User: A phenylalanine sits amid the helical binding site of this SiaC family regulatory phosphoprotein domain-containing protein from Bacteroidota. What happens as the two-helix minibinder facing it changes?

Target: MRKLTYDETPDSLEVTLDKEKSRFEFYGKSLPENCNDFFNPILDWFTEYMKEPNKETIVTFKLDYFNTSSSKKLLEIFFRLQEIHKQKKNVMINWYYQKEDDDMKESGEAFAEMVVIPFKIIPY

Starting binder: MKKKKKKKKNKSKEEEIEEYLDEAFKEFQNMIEGKRKGKGHVSKEIKKKVIKLAEELIKILLN

Modelled complex:
Amino acid sequence: MRKLTYDETPDSLEVTLDKEKSRFEFYGKSLPENCNDFFNPILDWFTEYMKEPNKETIVTFKLDYFNTSSSKKLLEIFFRLQEIHKQKKNVMINWYYQKEDDDMKESGEAFAEMVVIPFKIIPY
Amino acid sequence: MKKKKKKKKNKSKEEEIEEYLDEAFKEFQNMIEGKRKGKGHVSKEIKKKVIKLAEELIKILLN
């Protein structure tokens, strides 16, 4: 499966999706000018990945901020990750939040309660 | 939904996916609002609904 990488910009996430090295990482701020254009390749990547996932999939989110349209795309990612869980393969979300960022903590807790995937909600 | 004969046959796969996503996202917003009002955790009913919506969305994506 081909690796997908995006370099961080002030308004969009750094992304690394690498099946061979088991790296699934999202960093930075998500305010993309066109949310569909930014996220659709990521969603397509996970749609293919979930058909033959690795034995263990740990996805890391360390976001400084994300807007409402990005929240919906995150749900679409989580729904695809739930298919991995349904296949009896390990999947987990590491959700990092800065200790002062109550909104980011609340968002992670809400996502964790919404879906069946285990979340670790990690202060830093 | 009884409207499968018209809406589902006339709707694209992408439109059906979007309808399920919109409903799931509405429930997410309700959870956030509830937490900010001090109502605590998501109800089991909301979680069950979201799981069902996710299953239908994925079924559509794979078909």

Expert: All structures and outcomes here are computed, not measured. Each variant alters the best design so far and is compared with it; only improvements carry forward.

User: Would p.Leu21Met + p.Met31Phe be a predicted step backward?

Expert: No, a large step forward, making this the best design so far. In helix 1, Met21 keeps leucine's contacts with target Lys72, Glu76 and Phe79 and adds Leu75. Phe31 extends from target Met114 to Ala110 and Glu113. Broader packing probably helps, though neither substitution is isolated.

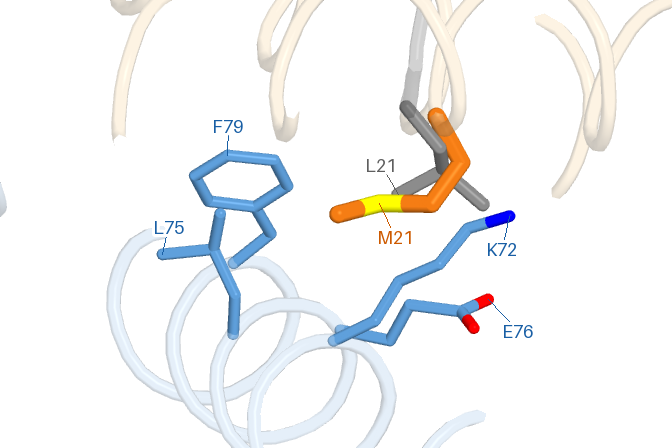
p.Leu21Met near target Leu75 and Phe79, with the old side chain gray, the new orange and target residues blue. Here and below, any dashes link polar atoms that lie close in one sampled model; some don't hold up in repeat predictions, and the text doesn't count them.

User: Does p.Phe31Asn + p.Ala54Thr reduce predicted affinity?

Expert: Yes, sharply, and no reliable pose emerges. Asparagine removes the ring covering target Met114, while threonine may crowd target Phe79, where helix 2's small Ala54 fits.

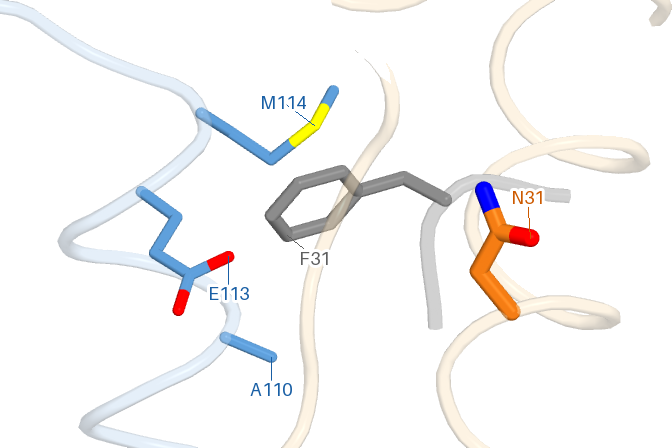
p.Phe31Asn beside target Ala110, Glu113 and Met114.

User: Is p.Phe25His likely to hurt the interaction?

Expert: No, it should help, and becomes the best design so far. Phenylalanine rests against target Thr68, Ser71 and Lys72. Histidine still packs here, touches Leu75, and hydrogen-bonds to Ser71 and Thr68's backbone, suggesting this polar patch suits a polar ring.

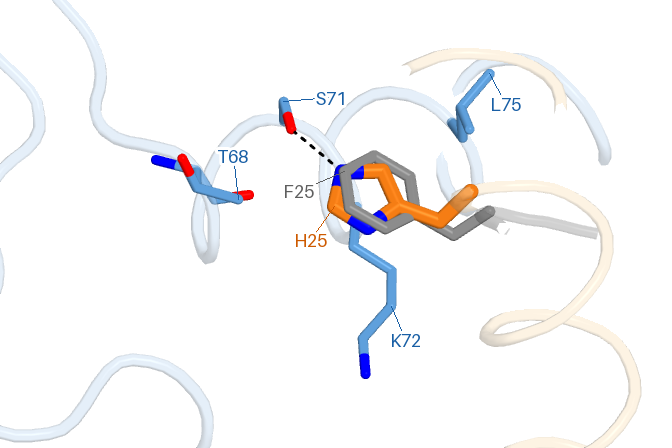
p.Phe25His among target Thr68, Ser71, Lys72 and Leu75.

User: Does p.Ile51Tyr + p.Leu61Glu reduce modelled binding?

Expert: Yes, it does. In helix 2, Tyr51 retains isoleucine's contact with target Val116. Glu61 trades packing on target Met50 and Arg80 for a salt bridge to Arg80, possibly a poor exchange.

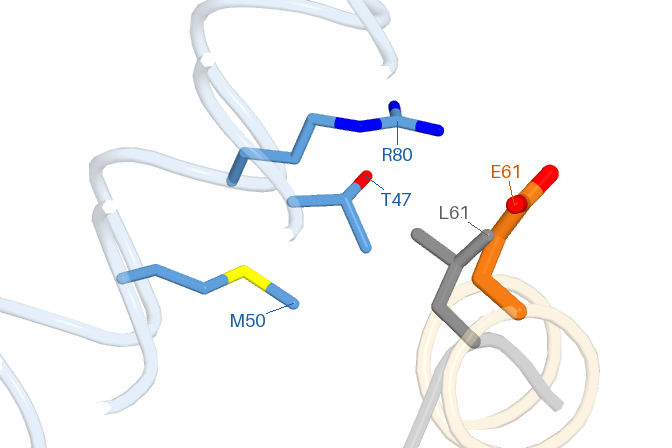
p.Leu61Glu near target Thr47, Met50 and Arg80.

User: Would p.Phe28Ser + p.Ile32Arg + p.Leu62Asn set the binder back?

Expert: Yes, predicted binding falls steeply, leaving the pose uncertain. Three hydrophobic side chains disappear together: Phe28 against target Leu75, Ala110, Phe111 and Met114; Ile32 against Ser107 and Ala110; and Leu62 against Met50 and Lys51.

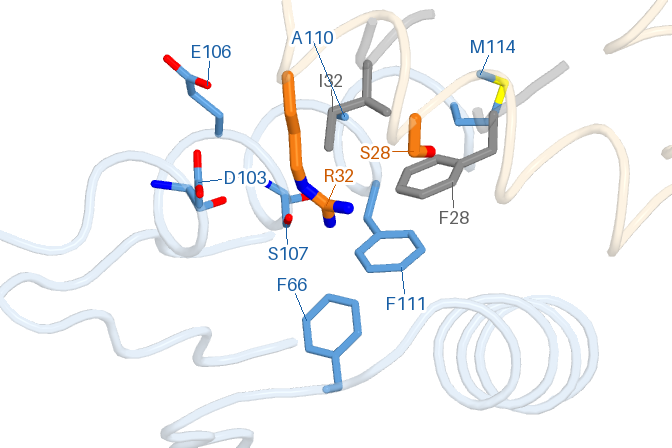
p.Phe28Ser + p.Ile32Arg, laid onto the earlier pose, near target Ser107, Ala110 and Phe111.

User: Does p.Asp22Lys + p.Leu57Gln lower expected affinity?

Expert: Yes, affinity seems to decrease. Helix 1 loses Asp22's salt bridge to target Lys72 and presents a like charge instead. Position 57 gives up packing on target Phe79 for a hydrogen bond to Arg80.

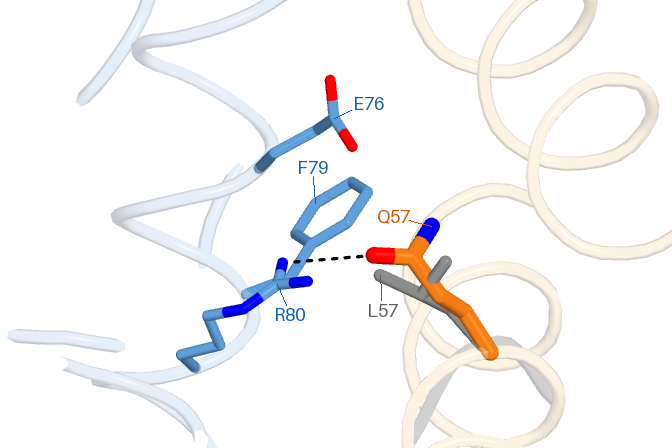
p.Leu57Gln beside target Glu76, Phe79 and Arg80.

User: Is p.Lys35Arg + p.Gly40Lys + p.Val42Ile likely to hurt?

Expert: No, it should help, giving a new best design so far. Arg35 keeps lysine's salt bridge to target Glu109 and adds Glu106. In the loop, Lys40 also pairs with Glu106, where glycine has no steady contact, while Ile42 preserves valine's interactions. Binder Arg36 loses its bridges, but the added pairing plausibly compensates.

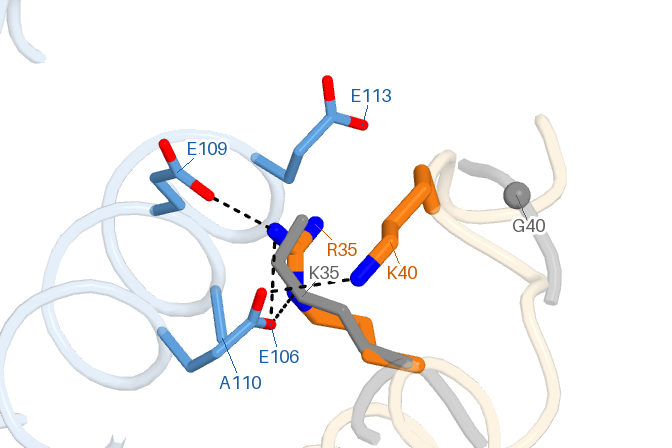
p.Lys35Arg + p.Gly40Lys near target Glu106 and Glu109.

User: Does p.Glu55Arg + p.Leu57Arg + p.Ile58Met reduce computed binding?

Expert: Yes, greatly. Helix 2 loses Glu55's salt bridge to target Lys86. Arg57 leaves target Phe79 to pair with Glu76, but sits near positively charged Arg80. Met58 swaps target Met50 for Phe79. Charge mismatch may contribute.

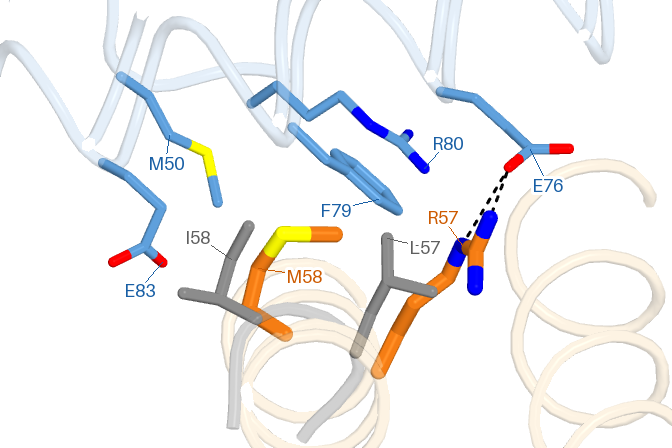
p.Ile58Met + p.Leu57Arg around target Met50, Glu76, Phe79 and Arg80.

User: Would p.Lys47Glu + p.Leu61Gln be a step backward?

Expert: Yes, a large one in the predictions. Helix 2's Lys47 donates a hydrogen bond to target Glu113's backbone, which glutamate cannot do. Gln61 only grazes target Thr47 and Arg80, losing leucine's packing.

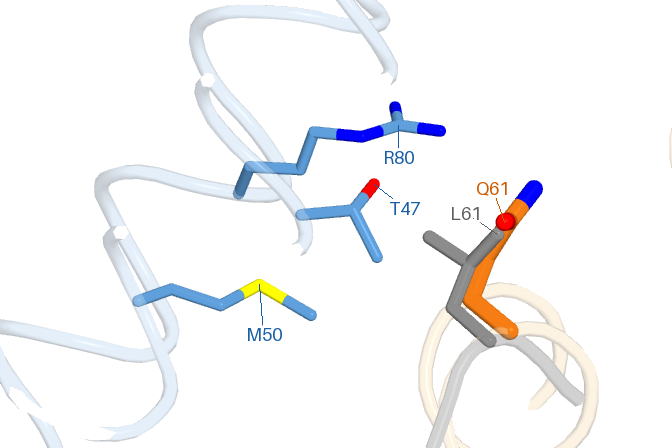
p.Leu61Gln near target Thr47, Met50 and Arg80.

User: Does p.Ala24Ser + p.His25Phe + p.Phe31Lys reduce affinity?

Expert: Yes, predicted affinity drops heavily, without a dependable pose. Serine puts a hydroxyl where Ala24 touches target Phe79, Phe25 cannot hydrogen-bond to target Ser71, and Lys31 removes the ring on target Met114. Earlier designs dock with Phe25, so that reversal alone seems insufficient.

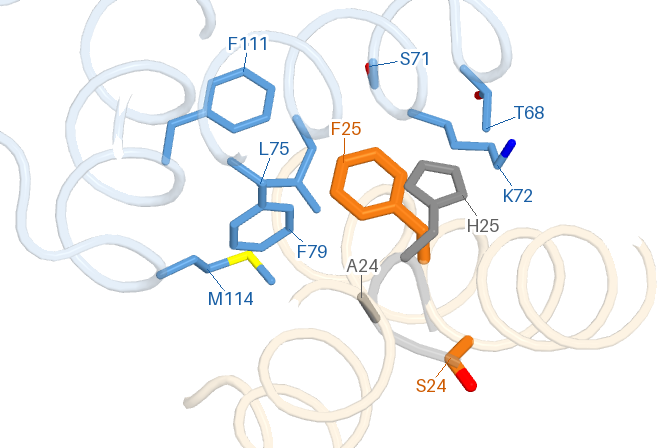
p.His25Phe + p.Ala24Ser near target Ser71, Leu75 and Phe79.

User: Is p.Met21Trp + p.Ile42Gln likely to harm the interaction?

Expert: Yes, it likely hurts considerably. Trp21 keeps methionine's partners and hydrogen-bonds to target Glu76. However, Gln42 loses isoleucine's packing on target Glu113 and Met114 and its backbone hydrogen bond to Glu113. Binder His41 also lets go, suggesting a displaced loop.

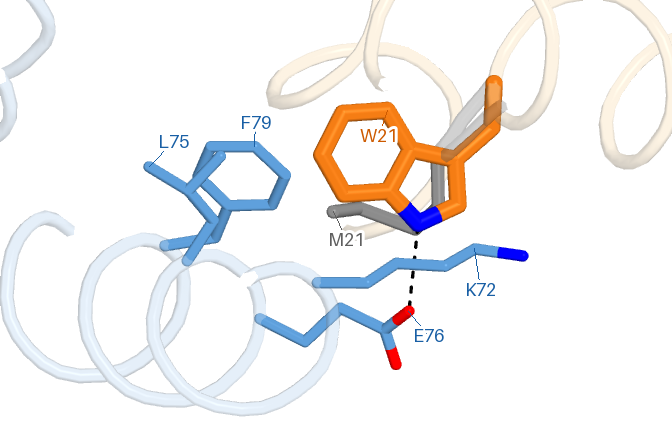
p.Met21Trp against target Lys72, Leu75, Glu76 and Phe79.

User: Does p.His25Ile + p.Lys47Asn + p.Ile58Asn weaken predicted binding?

Expert: Yes, substantially. Ile25 loses target Thr68 and the Ser71 hydrogen bond. Asn47 preserves the bond to target Glu113's backbone. Asn58 bonds to target Phe79's backbone but abandons packing on Arg80 and Glu83. Positions 25 and 58 seem likelier causes.

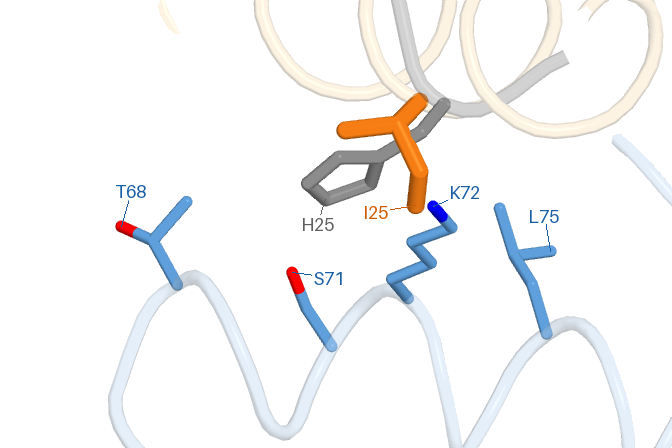
p.His25Ile beside target Thr68, Ser71, Lys72 and Leu75.

User: Would p.Ile42Lys be a setback?

Expert: Yes, modelled binding worsens greatly. Lysine might seem suited to target Glu113, yet it makes no lasting contact, and binder Lys40 and His41 lose their partners too. Isoleucine's packing on Glu113 and Met114 apparently anchors the loop.

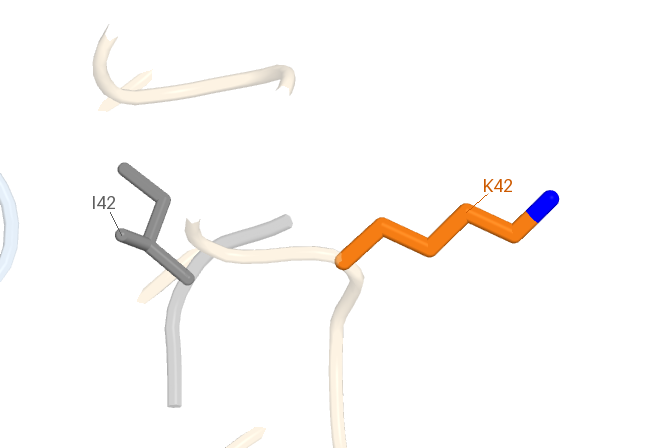
p.Ile42Lys, with the old binder laid onto the new pose and no target residue close enough to draw.

User: Does p.Gln29His + p.Val50Trp lower computed affinity?

Expert: Yes, by a lot. Position 29 only brushes target Thr68 and Ser71 either way. Trp50 adds target Leu75 to valine's Phe79 and Met114 contacts, but binder Lys40, His41 and Ile51 lose interactions, suggesting excess bulk.

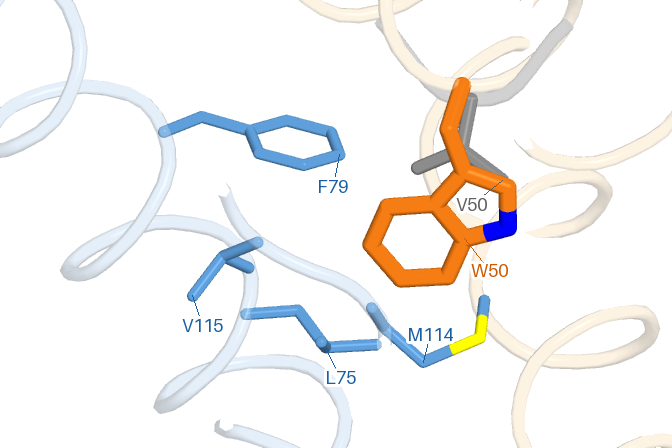
p.Val50Trp among target Leu75, Phe79 and Met114.

User: Is p.Ala24Arg + p.Phe31Trp likely to hurt?

Expert: Yes, it probably hurts severely, and the pose becomes unreliable. Both side chains grow: arginine where alanine meets target Phe79, and tryptophan where phenylalanine covers target Met114. Either could clash.

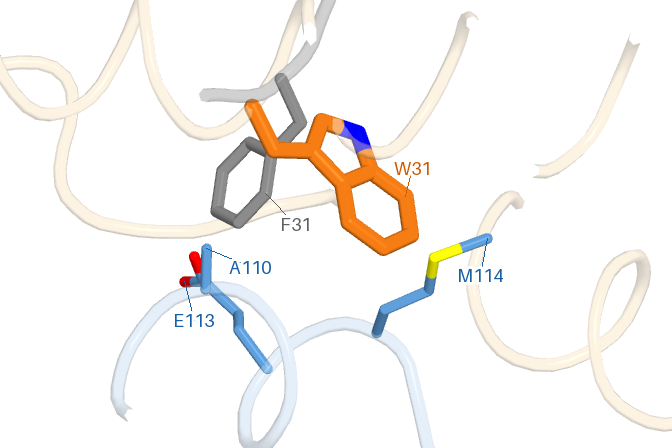
p.Phe31Trp near target Ala110, Glu113 and Met114.

User: Does p.Phe31Arg + p.Leu61Val reduce binding?

Expert: No, predicted binding holds, so the best design so far stays. Arg31 loses target Met114 but still packs on Ala110 and Glu113, adding a salt bridge to the latter. Val61 keeps target Arg80 and exchanges Met50 for Thr47. Gains and losses may cancel.

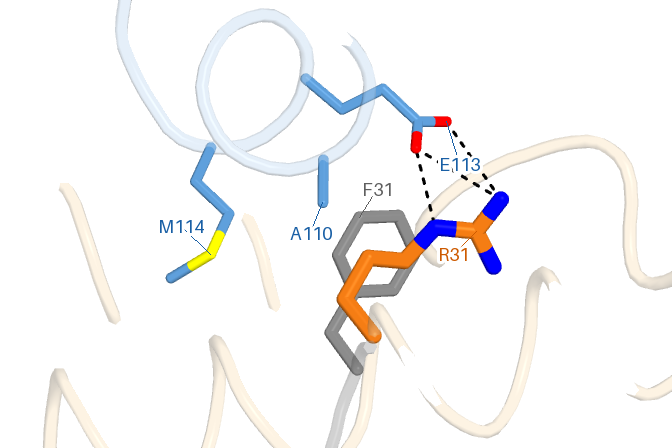
p.Phe31Arg beside target Ala110, Glu113 and Met114.

User: Would p.Leu57Met be a step backward?

Expert: No, the prediction is more like standing still, and leucine remains. Both similarly sized hydrophobic side chains lie against target Phe79.

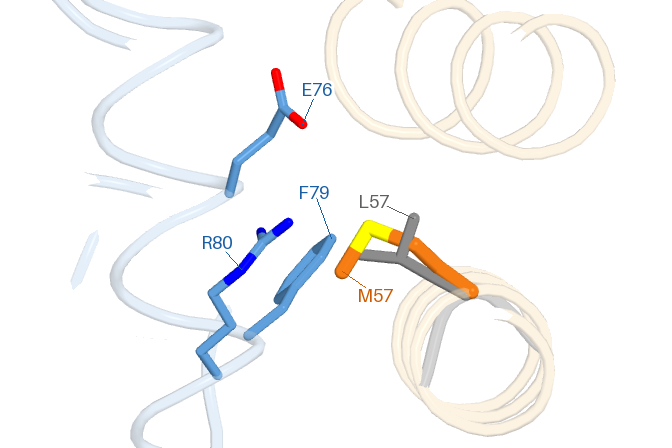
p.Leu57Met near target Glu76, Phe79 and Arg80.

User: Does p.Arg35Leu + p.Lys40Arg + p.Lys47Phe reduce predicted affinity?

Expert: Yes, it seems to. Leu35 touches target Glu106 but cannot form salt bridges, and Arg40 loses lysine's bridge to that glutamate. Phe47 exchanges its hydrogen bond for packing on target Met114 and Val115, apparently without compensating.

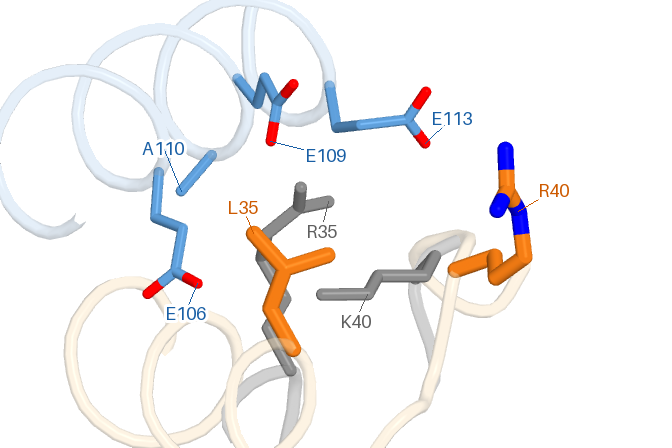
p.Arg35Leu + p.Lys40Arg near target Glu106, Glu109 and Glu113.

User: Is p.Ile51Met likely to hurt the interaction?

Expert: No, it probably stays the same, and isoleucine remains. Methionine keeps target Val116 and reaches Gln82, while binder His41 loses packing on target Glu113.

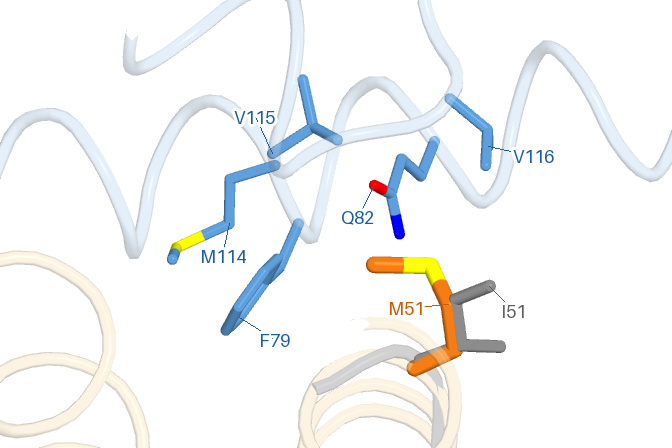
p.Ile51Met near target Gln82 and Val116.

User: Which design is best overall?

Expert: The one carrying p.Leu21Met + p.Phe25His + p.Met31Phe + p.Lys35Arg + p.Gly40Lys + p.Val42Ile. It has a confidently modelled interface and is predicted to bind far better than the start.

Final binder: MKKKKKKKKNKSKEEEIEEYMDEAHKEFQNFIEGRRKGKKHISKEIKKKVIKLAEELIKILLN

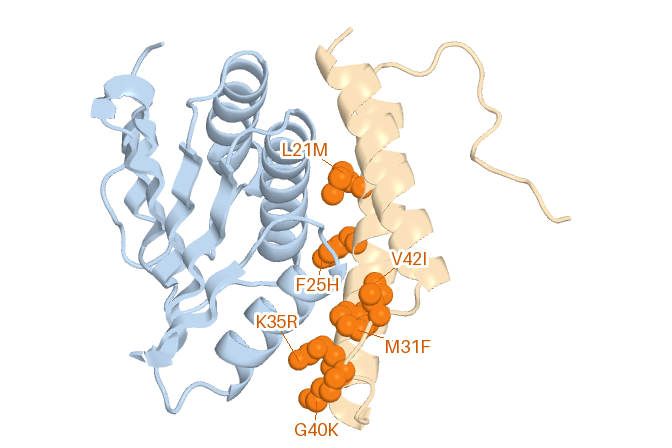
The final complex, with the target pale blue, the binder pale orange and changed side chains as orange spheres.

User: What does this target want from a binder?

Expert: The predictions favor hydrophobic cover over target Leu75, Phe79, Ala110 and Met114, supplied by binder Met21, Phe28, Phe31 and Ile32, with compact residues at 24, 50 and 54. Binder Leu57, Ile58, Leu61 and Leu62 extend that cover toward target Met50 and Arg80. Methionine is tolerated at 51 or 57, as are Arg31 and Val61 together.

The clearest single-substitution evidence favors a hydrogen-bonding histidine at binder position 25 and isoleucine over lysine at 42. Around the edges, the predictions favor binder Arg35 and Lys40 facing target Glu106 and Glu109, a donor at 47 for target Glu113's backbone, and acidic residues at 22 and 55 facing target Lys72 and Lys86.

They disfavor reversing those charges, adding bulk at 24 or 50, and replacing helix 2's hydrophobic packing with polar contacts, although these lessons come from combined substitutions whose individual effects remain uncertain.